# Mutating a minibinder against a HIT family protein

The target is a histidine triad (HIT) family protein from Bacillota, and the sequence used may be one domain of it.

Target sequence: MTDNCEICRRIDMIKKGTNPYFVAELQTGYVVLGDHQFFKGYTLFLCKEHETELHFLPRAYEDLFLHEMSLVSQAVSDAFMAEKMNCELLGNGDAHLHWHLFPRRENDMPIAGPVWWLPKEKMFSNDNRPSPAELSNMKSALAAALKKVLLADENN

Starting minibinder, 88 residues: SEEDMEAFMELLKNSRNRAIAYVYLYRYYKENDPEEFAELQKAMDSDDEDDVEFFFRRLFRKDKKLALALLKKLQKRQKKQKEQEQKQ

Here is the predicted structure of the unmutated complex.
């Protein structure tokens, strides 16, 4: 475990059963809902390994991680009726590999553009934190969509 | 058993099954057996299918419980696929 990694800390919470945003465990990563839902359906896919670049993963691991990210993105799009998915692998704050999956819709921002044009105070406003009931509904919707996507992928 | 080993090797011809096996073993050996972790990494990096086959056949003999757990995991995935196809 890496002491200064927020992603590792969140994964430890999943392992302990104390992460309220946890949705599902895949082969290479954990699916969690974001704790601020300005873009409703905002989801993260956290790499199980504390690695900081895609190319540091062994090739087979990297390929499966990318494939699973794509499946999670499809599930998020289906569950939350996205018009477009924005999939971001950044890491300047927390270097541990994790994908941000934002369902986008027309007119979802004051100025049309990429997610990072949104001012931080709007993104991280307490108004965007889901209630426990909303969170439960979102988790169930994403889990159901993900089951369908994973099953279809196994068939082809 | 020898029949189980051959079933395992047949499933590993599929590239997705092999990737799942690699990820499963990577996570296990990194925490539990650094010497086998090094051998796994050599197999993952090899372009030679004989090296890959040697590694997995050795796994089945040396870490039989782990190999059988992985076999069961892969067989369960295959059975779910066939059951879903029949329901359609």
């Amino acid at each position: 475990m890496t002491d200064n990694c927020e992603i590792c800390r969140r994964i430890d919470m999943i392992k302990k059963g104390t992460n309220p945003y946890f949705v599902a465990e895949l082969q290479t990563g954990y699916v969690v809902l974001g704790d601020h839902q300005f873009f409703k359906g905002y989801t993260l896919f956290l790499c199980k390994e504390h690695e900081t670049e895609l190319h540091f993963l062994p090739r087979a691991y990297e390929d499966l991680f990318l494939h699973e990210m794509s499946l999670v993105s499809q599930a998020v799009s289906d569950a939350f009726m996205a018009e477009k998915m924005n999939c971001e692998l950044l890491g300047n704050g927390d270097a541990h590999l994790h994908w941000h999956l934002f369902p986008r819709r027309e007119n979802d921002m004051p100025i049309a553009g990429p997610v990072w044009w949104l001012p931080k105070e709007k993104m991280f406003s307490n108004d965007n934190r889901p209630s426990p009931a909303e969170l439960s509904n979102m988790k169930s919707a994403l889990a159901a969509a993900l089951k369908k996507v994973l099953l279809a992928d196994e068939n082809n | 058993s020898e029949e189980d080993m051959e079933a395992f090797m047949e499933l590993l011809k599929n590239s997705r099954n092999r990737a799942i096996a690699y990820v499963y073993l990577y996570r296990y050996y990194k925490e539990n057996d650094p010497e086998e972790f090094a051998e796994l990494q050599k197999a993952m990096d090899s372009d030679d299918e004989d090296d890959v086959e040697f590694f997995f056949r050795r796994l089945f003999r040396k870490d039989k419980k782990l190999a059988l757990a992985l076999l069961k995991k892969l067989q369960k995935r295959q059975k779910k696929q066939k059951e879903q196809e029949q329901k359609q």

The site on the target has a largely nonpolar patch formed by Thr28, Pro58, Ala60, Tyr61 and Leu64. It also includes polar Gln27 and His67, a charged loop bearing Lys48, Glu49 and Glu51, and acidic Asp153 and Glu154 near the C terminus. The starting binder meets it mainly through helices 2 and 5.

Structures and outcomes here come from computed predictions, not from measurements. Each round mutates the baseline, meaning the best binder so far, and is judged against it.

## Round 1: K73N/Q81Y

In binder helix 5, Lys73 hydrogen-bonds to target Gln27, while Gln81 rests against target Glu154 and Asn155 and bonds to the Glu154 backbone. Compared with the baseline, the binder carrying K73N/Q81Y shows about the same predicted affinity and is not kept. Asn73 makes no lasting contact, and Tyr81 lies against target Leu150, Leu151 and Glu154. The added nonpolar contact may offset the lost hydrogen bonds.

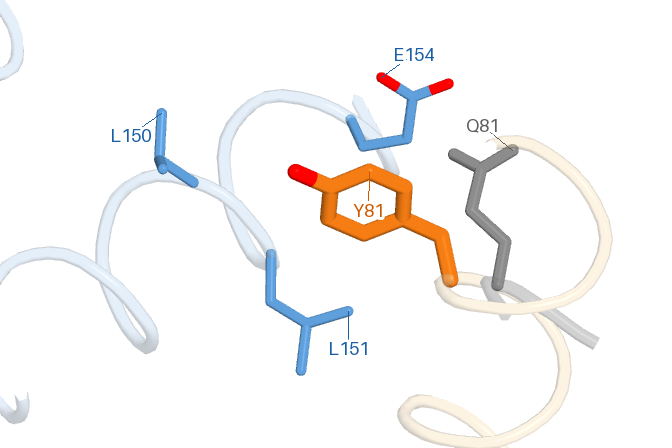
Q81Y, with the old side chain gray, the new one orange and target Leu150, Leu151 and Glu154 blue, the old binder being superposed on the new pose. The close-ups each come from a single predicted structure, whose polar contacts are dashed; only those that persist from model to model count as bonds in the text.

## Round 2: R16F/V23I/K30R/Q84L

In binder helix 2, Arg16 engages target His67 and Asp153, Val23 meets Thr28 and Tyr61, and Lys30 pairs with Glu49. Binder Gln84 touches target Leu151 and Asn155. The prediction is a large regression from the baseline, with no reliable placement of the binder. Removing the charge that complements Asp153 may contribute.

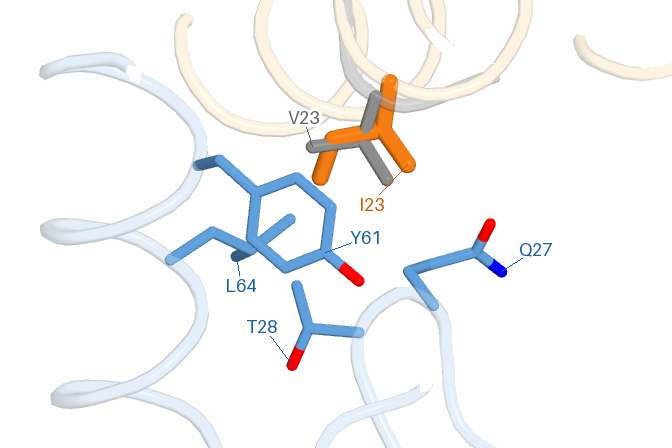
V23I with target Gln27, Thr28, Tyr61 and Leu64.

## Round 3: A19V/Y26W/Q81M/Q84S

Binder Ala19 grazes target Ala60 and Leu64, and binder Tyr26 lies against Glu49, Pro58 and Tyr61. Both glutamines meet the target's C-terminal end. Predicted binding strength seems lower than for the baseline. The bound geometry is uncertain, so crowding by the larger valine and tryptophan is only a possibility.

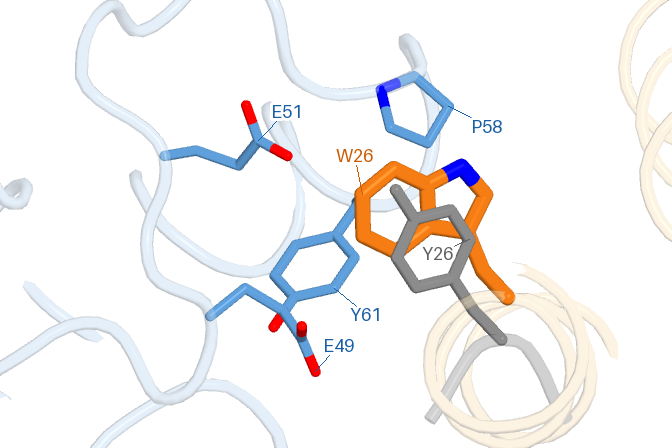
Y26W with target Glu49, Glu51, Pro58 and Tyr61.

## Round 4: R16M/R27G

Binder Arg16 and Arg27 form salt bridges with target Asp153 and Glu49, respectively, although Arg27 also sits near the target's positive Lys15 and Lys48. R16M/R27G appears to impair predicted binding, and no dependable complex emerges. Losing the bridges, and placing flexible glycine in a helix, probably outweighs any relief of repulsion.

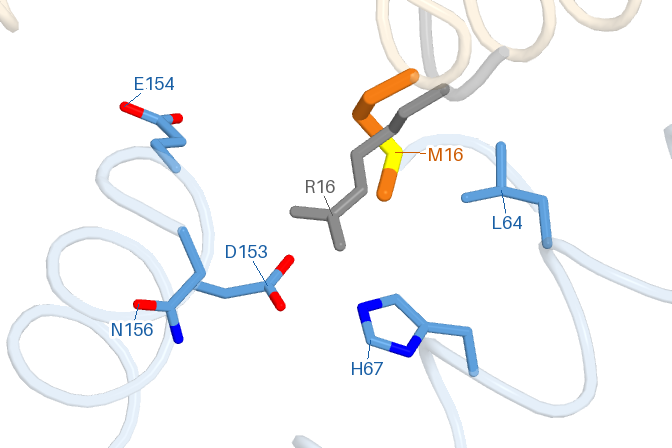
R16M with target Leu64, His67, Asp153, Glu154 and Asn156.

## Round 5: Y26R/K30P

Binder Tyr26 and Lys30, a helical turn apart, both contact target Glu49, and the tyrosine also covers Pro58 and Tyr61. When introduced into this binder, Y26R/K30P is predicted to impair binding severely. The interface cannot be modelled with confidence. Proline likely distorts helix 2, and arginine may replace an aromatic ring poorly.

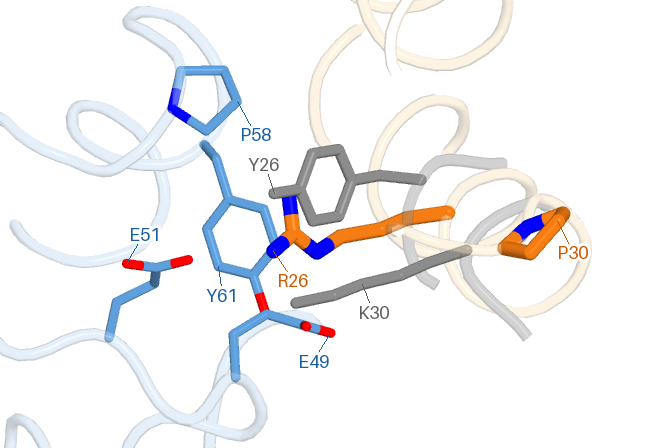
Y26R/K30P, superposed on the earlier design's pose, with target Glu49, Glu51, Pro58 and Tyr61.

## Round 6: A19I/Y26F/K73R/Q84N

Binder Ala19 and Tyr26 face the nonpolar patch, while Lys73 bonds to target Gln27 and Gln84 meets target Leu151 and Asn155. In this variant, predicted recognition of the target is far poorer. No trustworthy contacts are available to explain it. Added bulk at position 19 or loss of the tyrosine hydroxyl could matter.

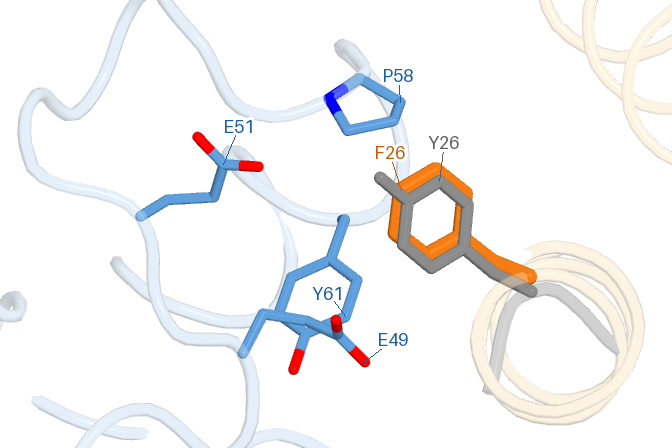
Y26F with target Glu49, Glu51, Pro58 and Tyr61.

## Round 7: D45N/K80R/Q81A/E85K

Asp45, in binder helix 3, has no stable target contact. In helix 5, Lys80 and Glu85 skim target Glu154 and Asn155, respectively, and Gln81 contacts both. Compared with the baseline, this binder shows a gain in predicted affinity, and all four mutations are carried forward.

Arg80 now forms a salt bridge with target Glu154, which Ala81 still touches without the former hydrogen bond. Asn45 and Lys85 remain as peripheral as their predecessors. The new bridge and a more positive net charge plausibly suit this acidic region, but no mutation is tested alone.

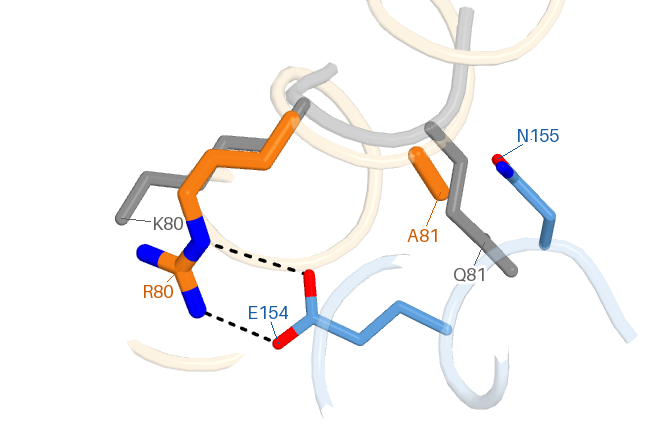
Q81A and K80R with target Glu154 and Asn155.

## Round 8: I20T/R77H

Binder Ile20 rests on target Gln27, and binder Arg77 lies along target Glu154 in a salt bridge. The computed result is a steep regression from the baseline, with the pose unresolved. Threonine offers less nonpolar surface, and histidine is shorter than arginine and mostly neutral, so either could be responsible.

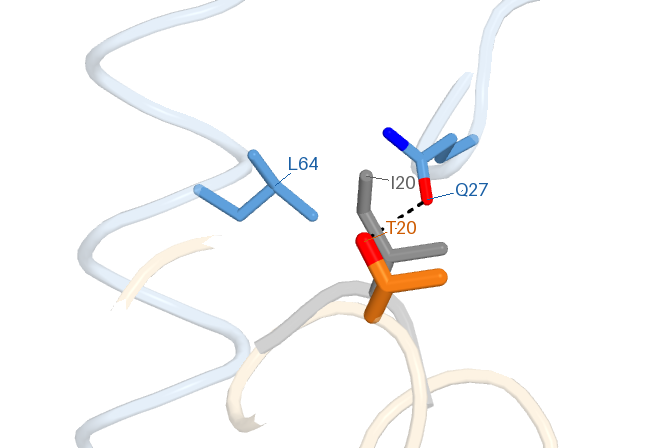
I20T with target Gln27 and Leu64.

## Round 9: I20M/K73R/R77E/Q88E

Binder Ile20 and Lys73 share target Gln27, Arg77 pairs with target Glu154, and the terminal Gln88 brushes target Asn155. Predicted binding strength seems far lower than for the baseline. The binder finds no convincing position, perhaps because the new glutamates are repelled by the target's acidic end.

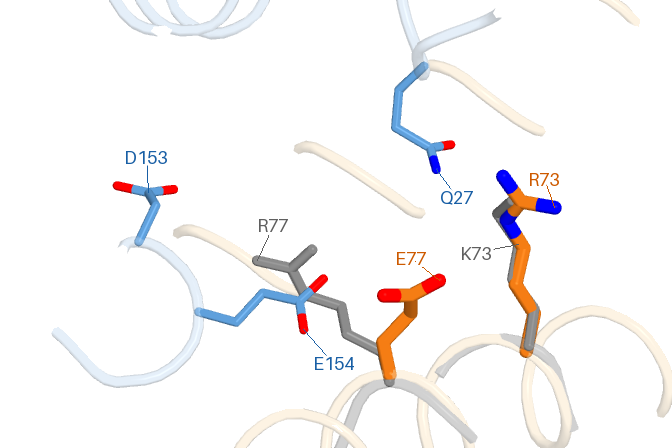
R77E and K73R with target Gln27, Asp153 and Glu154.

## Round 10: Y26N/Q84Y

Binder Tyr26 covers target Glu49, Pro58 and Tyr61, while binder Gln84 adjoins Leu151 and Asn155. Y26N/Q84Y appears to impair predicted binding greatly, leaving the contacts undefined. Small, polar asparagine probably cannot fill the ring's place, though extra bulk at position 84 may also count.

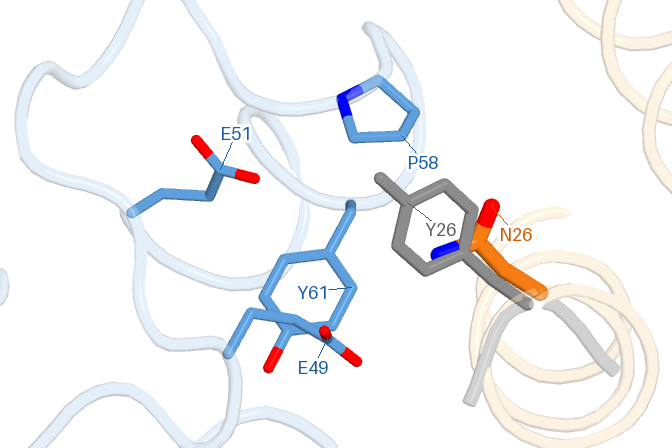
Y26N with target Glu49, Glu51, Pro58 and Tyr61.

## Round 11: V23I/M44V/K73L/R77L

Binder Val23 meets target Thr28 and Tyr61, and binder Met44 meets Pro58. Binder Lys73 and Arg77 make polar links to target Gln27 and Glu154. Introduced together, these mutations are predicted to impair binding sharply. No reliable arrangement results. Leucine can form neither polar link, and the other changes may disturb the nonpolar fit.

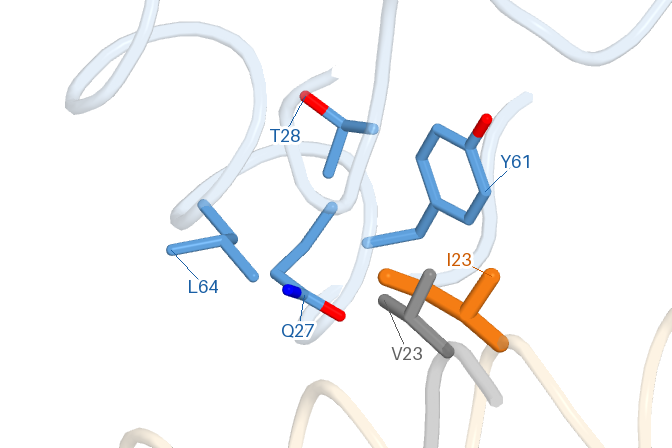
V23I with target Gln27, Thr28, Tyr61 and Leu64.

## Round 12: A81L/Q88R

Binder Ala81 touches target Glu154, and binder Gln88 just reaches Asn155. In the A81L/Q88R variant, predicted recognition is much poorer. Leu81 retains the Glu154 contact and Arg88 grazes target Lys148 and Leu151, but binder Arg16 and Arg77 no longer nestle against target His67 and Glu154. This suggests a subtle shift of the interface. Size at position 81 is an incomplete explanation, since tyrosine is accommodated in round 1.

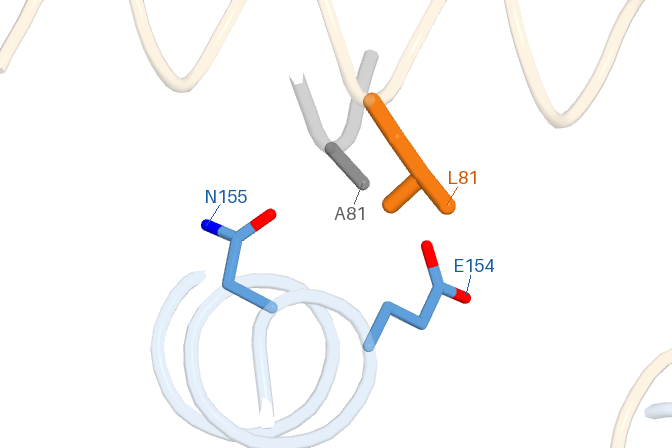
A81L with target Glu154 and Asn155.

## Round 13: R27N/Q84I

Binder Arg27 lies against target Lys48 and pairs with Glu49, and binder Gln84 contacts Leu151 and Asn155. Relative to the baseline, R27N/Q84I shows a loss of predicted affinity. Asn27 bonds instead to the backbone of target Gln27, while Ile84 keeps the same neighbours. Binder Val23 gains contact with target Gln27 and Leu64, and binder Lys30 settles against Glu49 but loses a salt bridge to Glu51. The gains apparently do not repay the lost charge pairing.

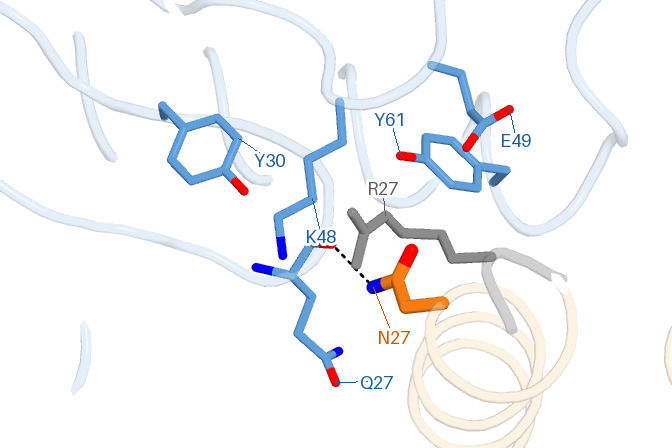
R27N with target Gln27, Tyr30, Lys48, Glu49 and Tyr61.

## Round 14: Y22L/P34A/A43V/F60A

In the baseline, binder Tyr22 only grazes target Ala60. Binder Pro34 and Ala43 in helix 3, and Phe60 in helix 4, make no persistent target contact. The prediction is an improvement on the baseline, and the set is carried forward.

Leu22 remains marginal, but binder Val23 gains target Leu64, and binder Met44 now rests on target Ala60, with a hydrogen bond between their backbones. The bridge from binder Lys30 to target Glu51 is lost. The benefit may be indirect, with internal repacking seating helix 3 closer to the target.

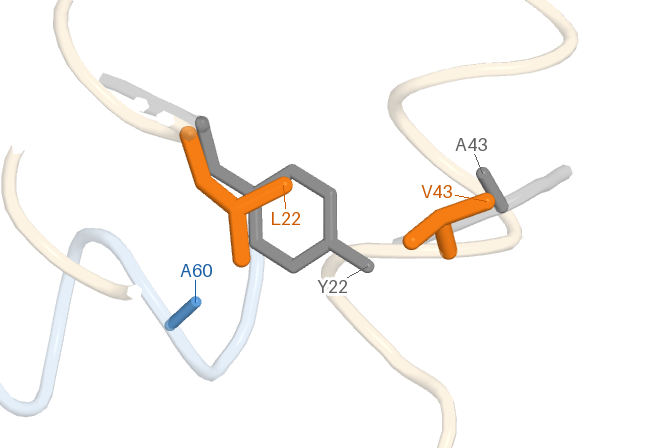
Y22L and A43V with target Ala60.

## Round 15: S1G/D50K

Neither Ser1 at the binder's N terminus nor Asp50 in its helix 4 holds a target contact. Predicted binding strength for S1G/D50K seems higher than for the baseline, and both mutations are kept. Neither new residue engages the target, so contacts do not explain the gain. A more positive binder may be better attracted to the site's acidic groups.

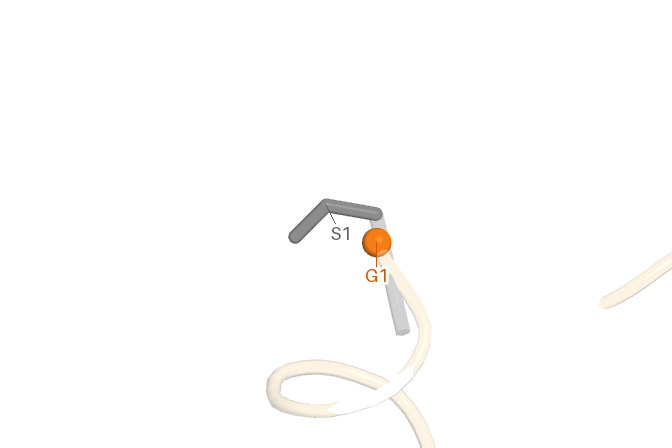
S1G, with no target residue near enough to draw.

## Round 16: I20P/Y26H/D47G/K82R

Binder Ile20 meets target Gln27, and binder Tyr26 covers Glu49, Pro58 and Tyr61. Asp47, in a binder loop, pairs with target Arg59, while binder Lys82 skims Asn155. The combination appears to impair predicted binding severely, and the pose is indeterminate. Proline within helix 2, a smaller ring and removal of a salt bridge are all plausible causes.

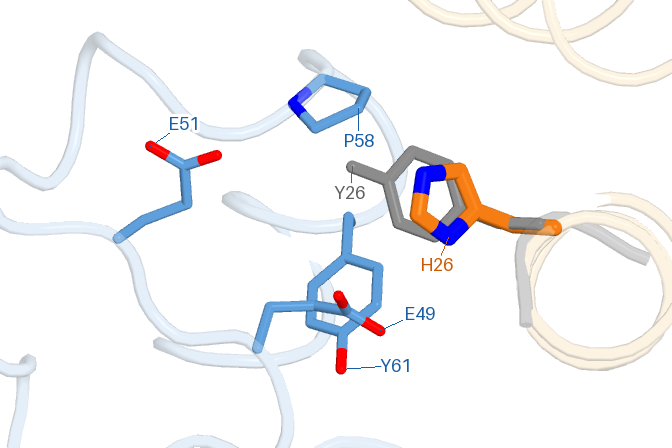
Y26H with target Glu49, Glu51, Pro58 and Tyr61.

## Round 17: R27T/R77V

Binder Arg27 and Arg77 form salt bridges with target Glu49 and Glu154, respectively. When introduced, R27T/R77V is predicted to weaken binding greatly. Thr27 hydrogen-bonds to Glu49 and Val77 still touches Glu154, but neither supplies a charge. Binder Lys30 regains its bridge to target Glu51, while binder Arg16 loses hold of target His67. Neutral contact with these glutamates seems a poor substitute for ion pairing.

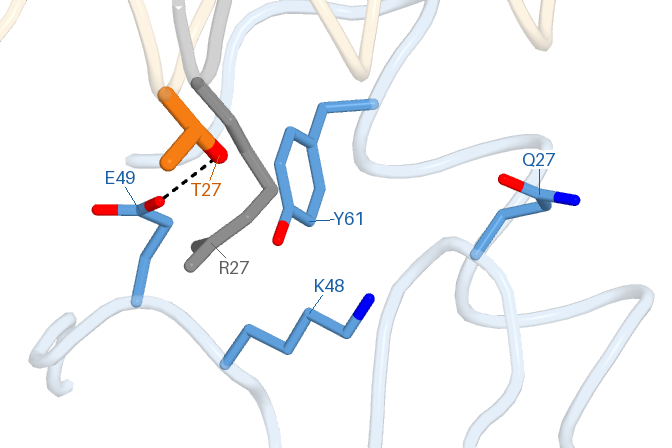
R27T with target Gln27, Lys48, Glu49 and Tyr61.

## Round 18: V23R/Y26F/R80K/K85R

Binder Val23 and Tyr26 cover the patch around target Tyr61, while binder Arg80 pairs with target Glu154 and Lys85 brushes Asn155. In this variant, predicted recognition is poorer, and the binder adopts a different pose. Arg23 forms salt bridges with target Asp153 and Glu154 and lies along Leu64, Leu71 and Leu150. Phe26 moves to target Gln27 and Leu64, Lys80 just reaches target Asn156, and Arg85 disengages. A charge at position 23 may pull helix 2 toward the acidic end, at the expense of its original contacts.

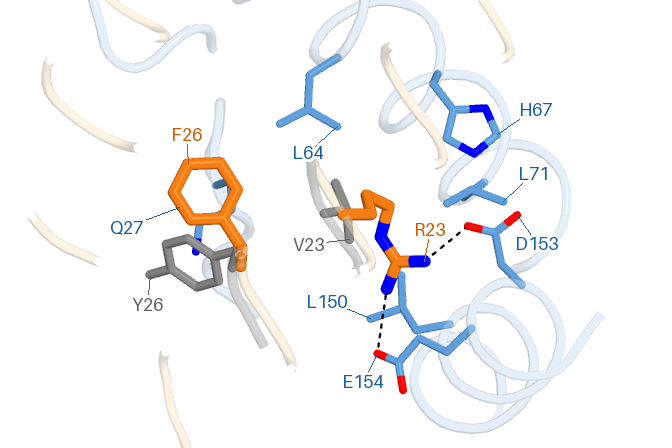
V23R and Y26F with target Gln27, Leu64, His67, Leu71, Leu150, Asp153 and Glu154, the old binder being superposed on the new pose.

## What the predictions favor

The best design is that of round 15, which also carries the mutations of rounds 7 and 14. Its predicted binding is far better than the starting binder's, and its interface is modelled with confidence.

Final sequence: GEEDMEAFMELLKNSRNRAIALVYLYRYYKENDAEEFAELQKVMNSDDEKDVEFFFRRLARKDKKLALALLKKLQKRQKRAKEQKQKQ

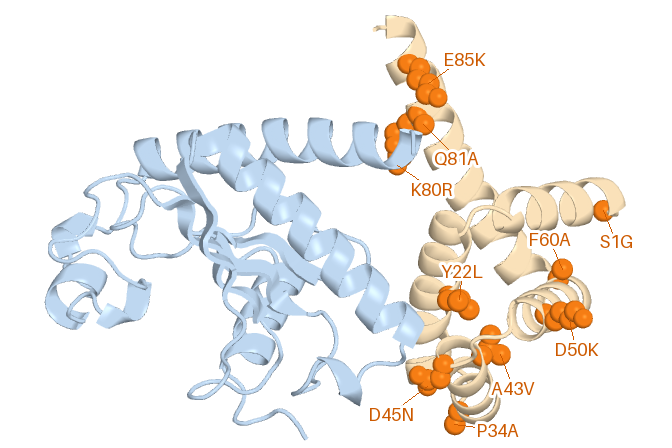
The whole final complex, with the target pale blue, the binder pale orange and side chains that differ from the start as orange spheres.

The predictions favor a nonpolar face on binder helix 2: Ile20 against target Gln27, compact Val23 against Thr28, Tyr61 and Leu64, and Tyr26 against Glu49, Pro58 and Tyr61. Every variant replacing one of these fares worse, although always alongside other mutations. Binder Met44 and Asn45 extend the final interface through packing and backbone hydrogen bonds along target Pro58 to Tyr61, and binder Asp47 pairs with target Arg59.

Around this core, they favor long, positive side chains: binder Arg16 for target Asp153, Arg27 and Lys30 for Glu49, and Arg77 and Arg80 for Glu154. The hydrogen bonds of binder Lys73 and Gln81 seem more dispensable. Gains come with mutations at the rim or away from the interface. The changes to avoid are neutralizing binder Arg16, Arg27 or Arg77, adding acids opposite the target's acidic end, reshaping or charging the nonpolar face, and putting proline in helix 2.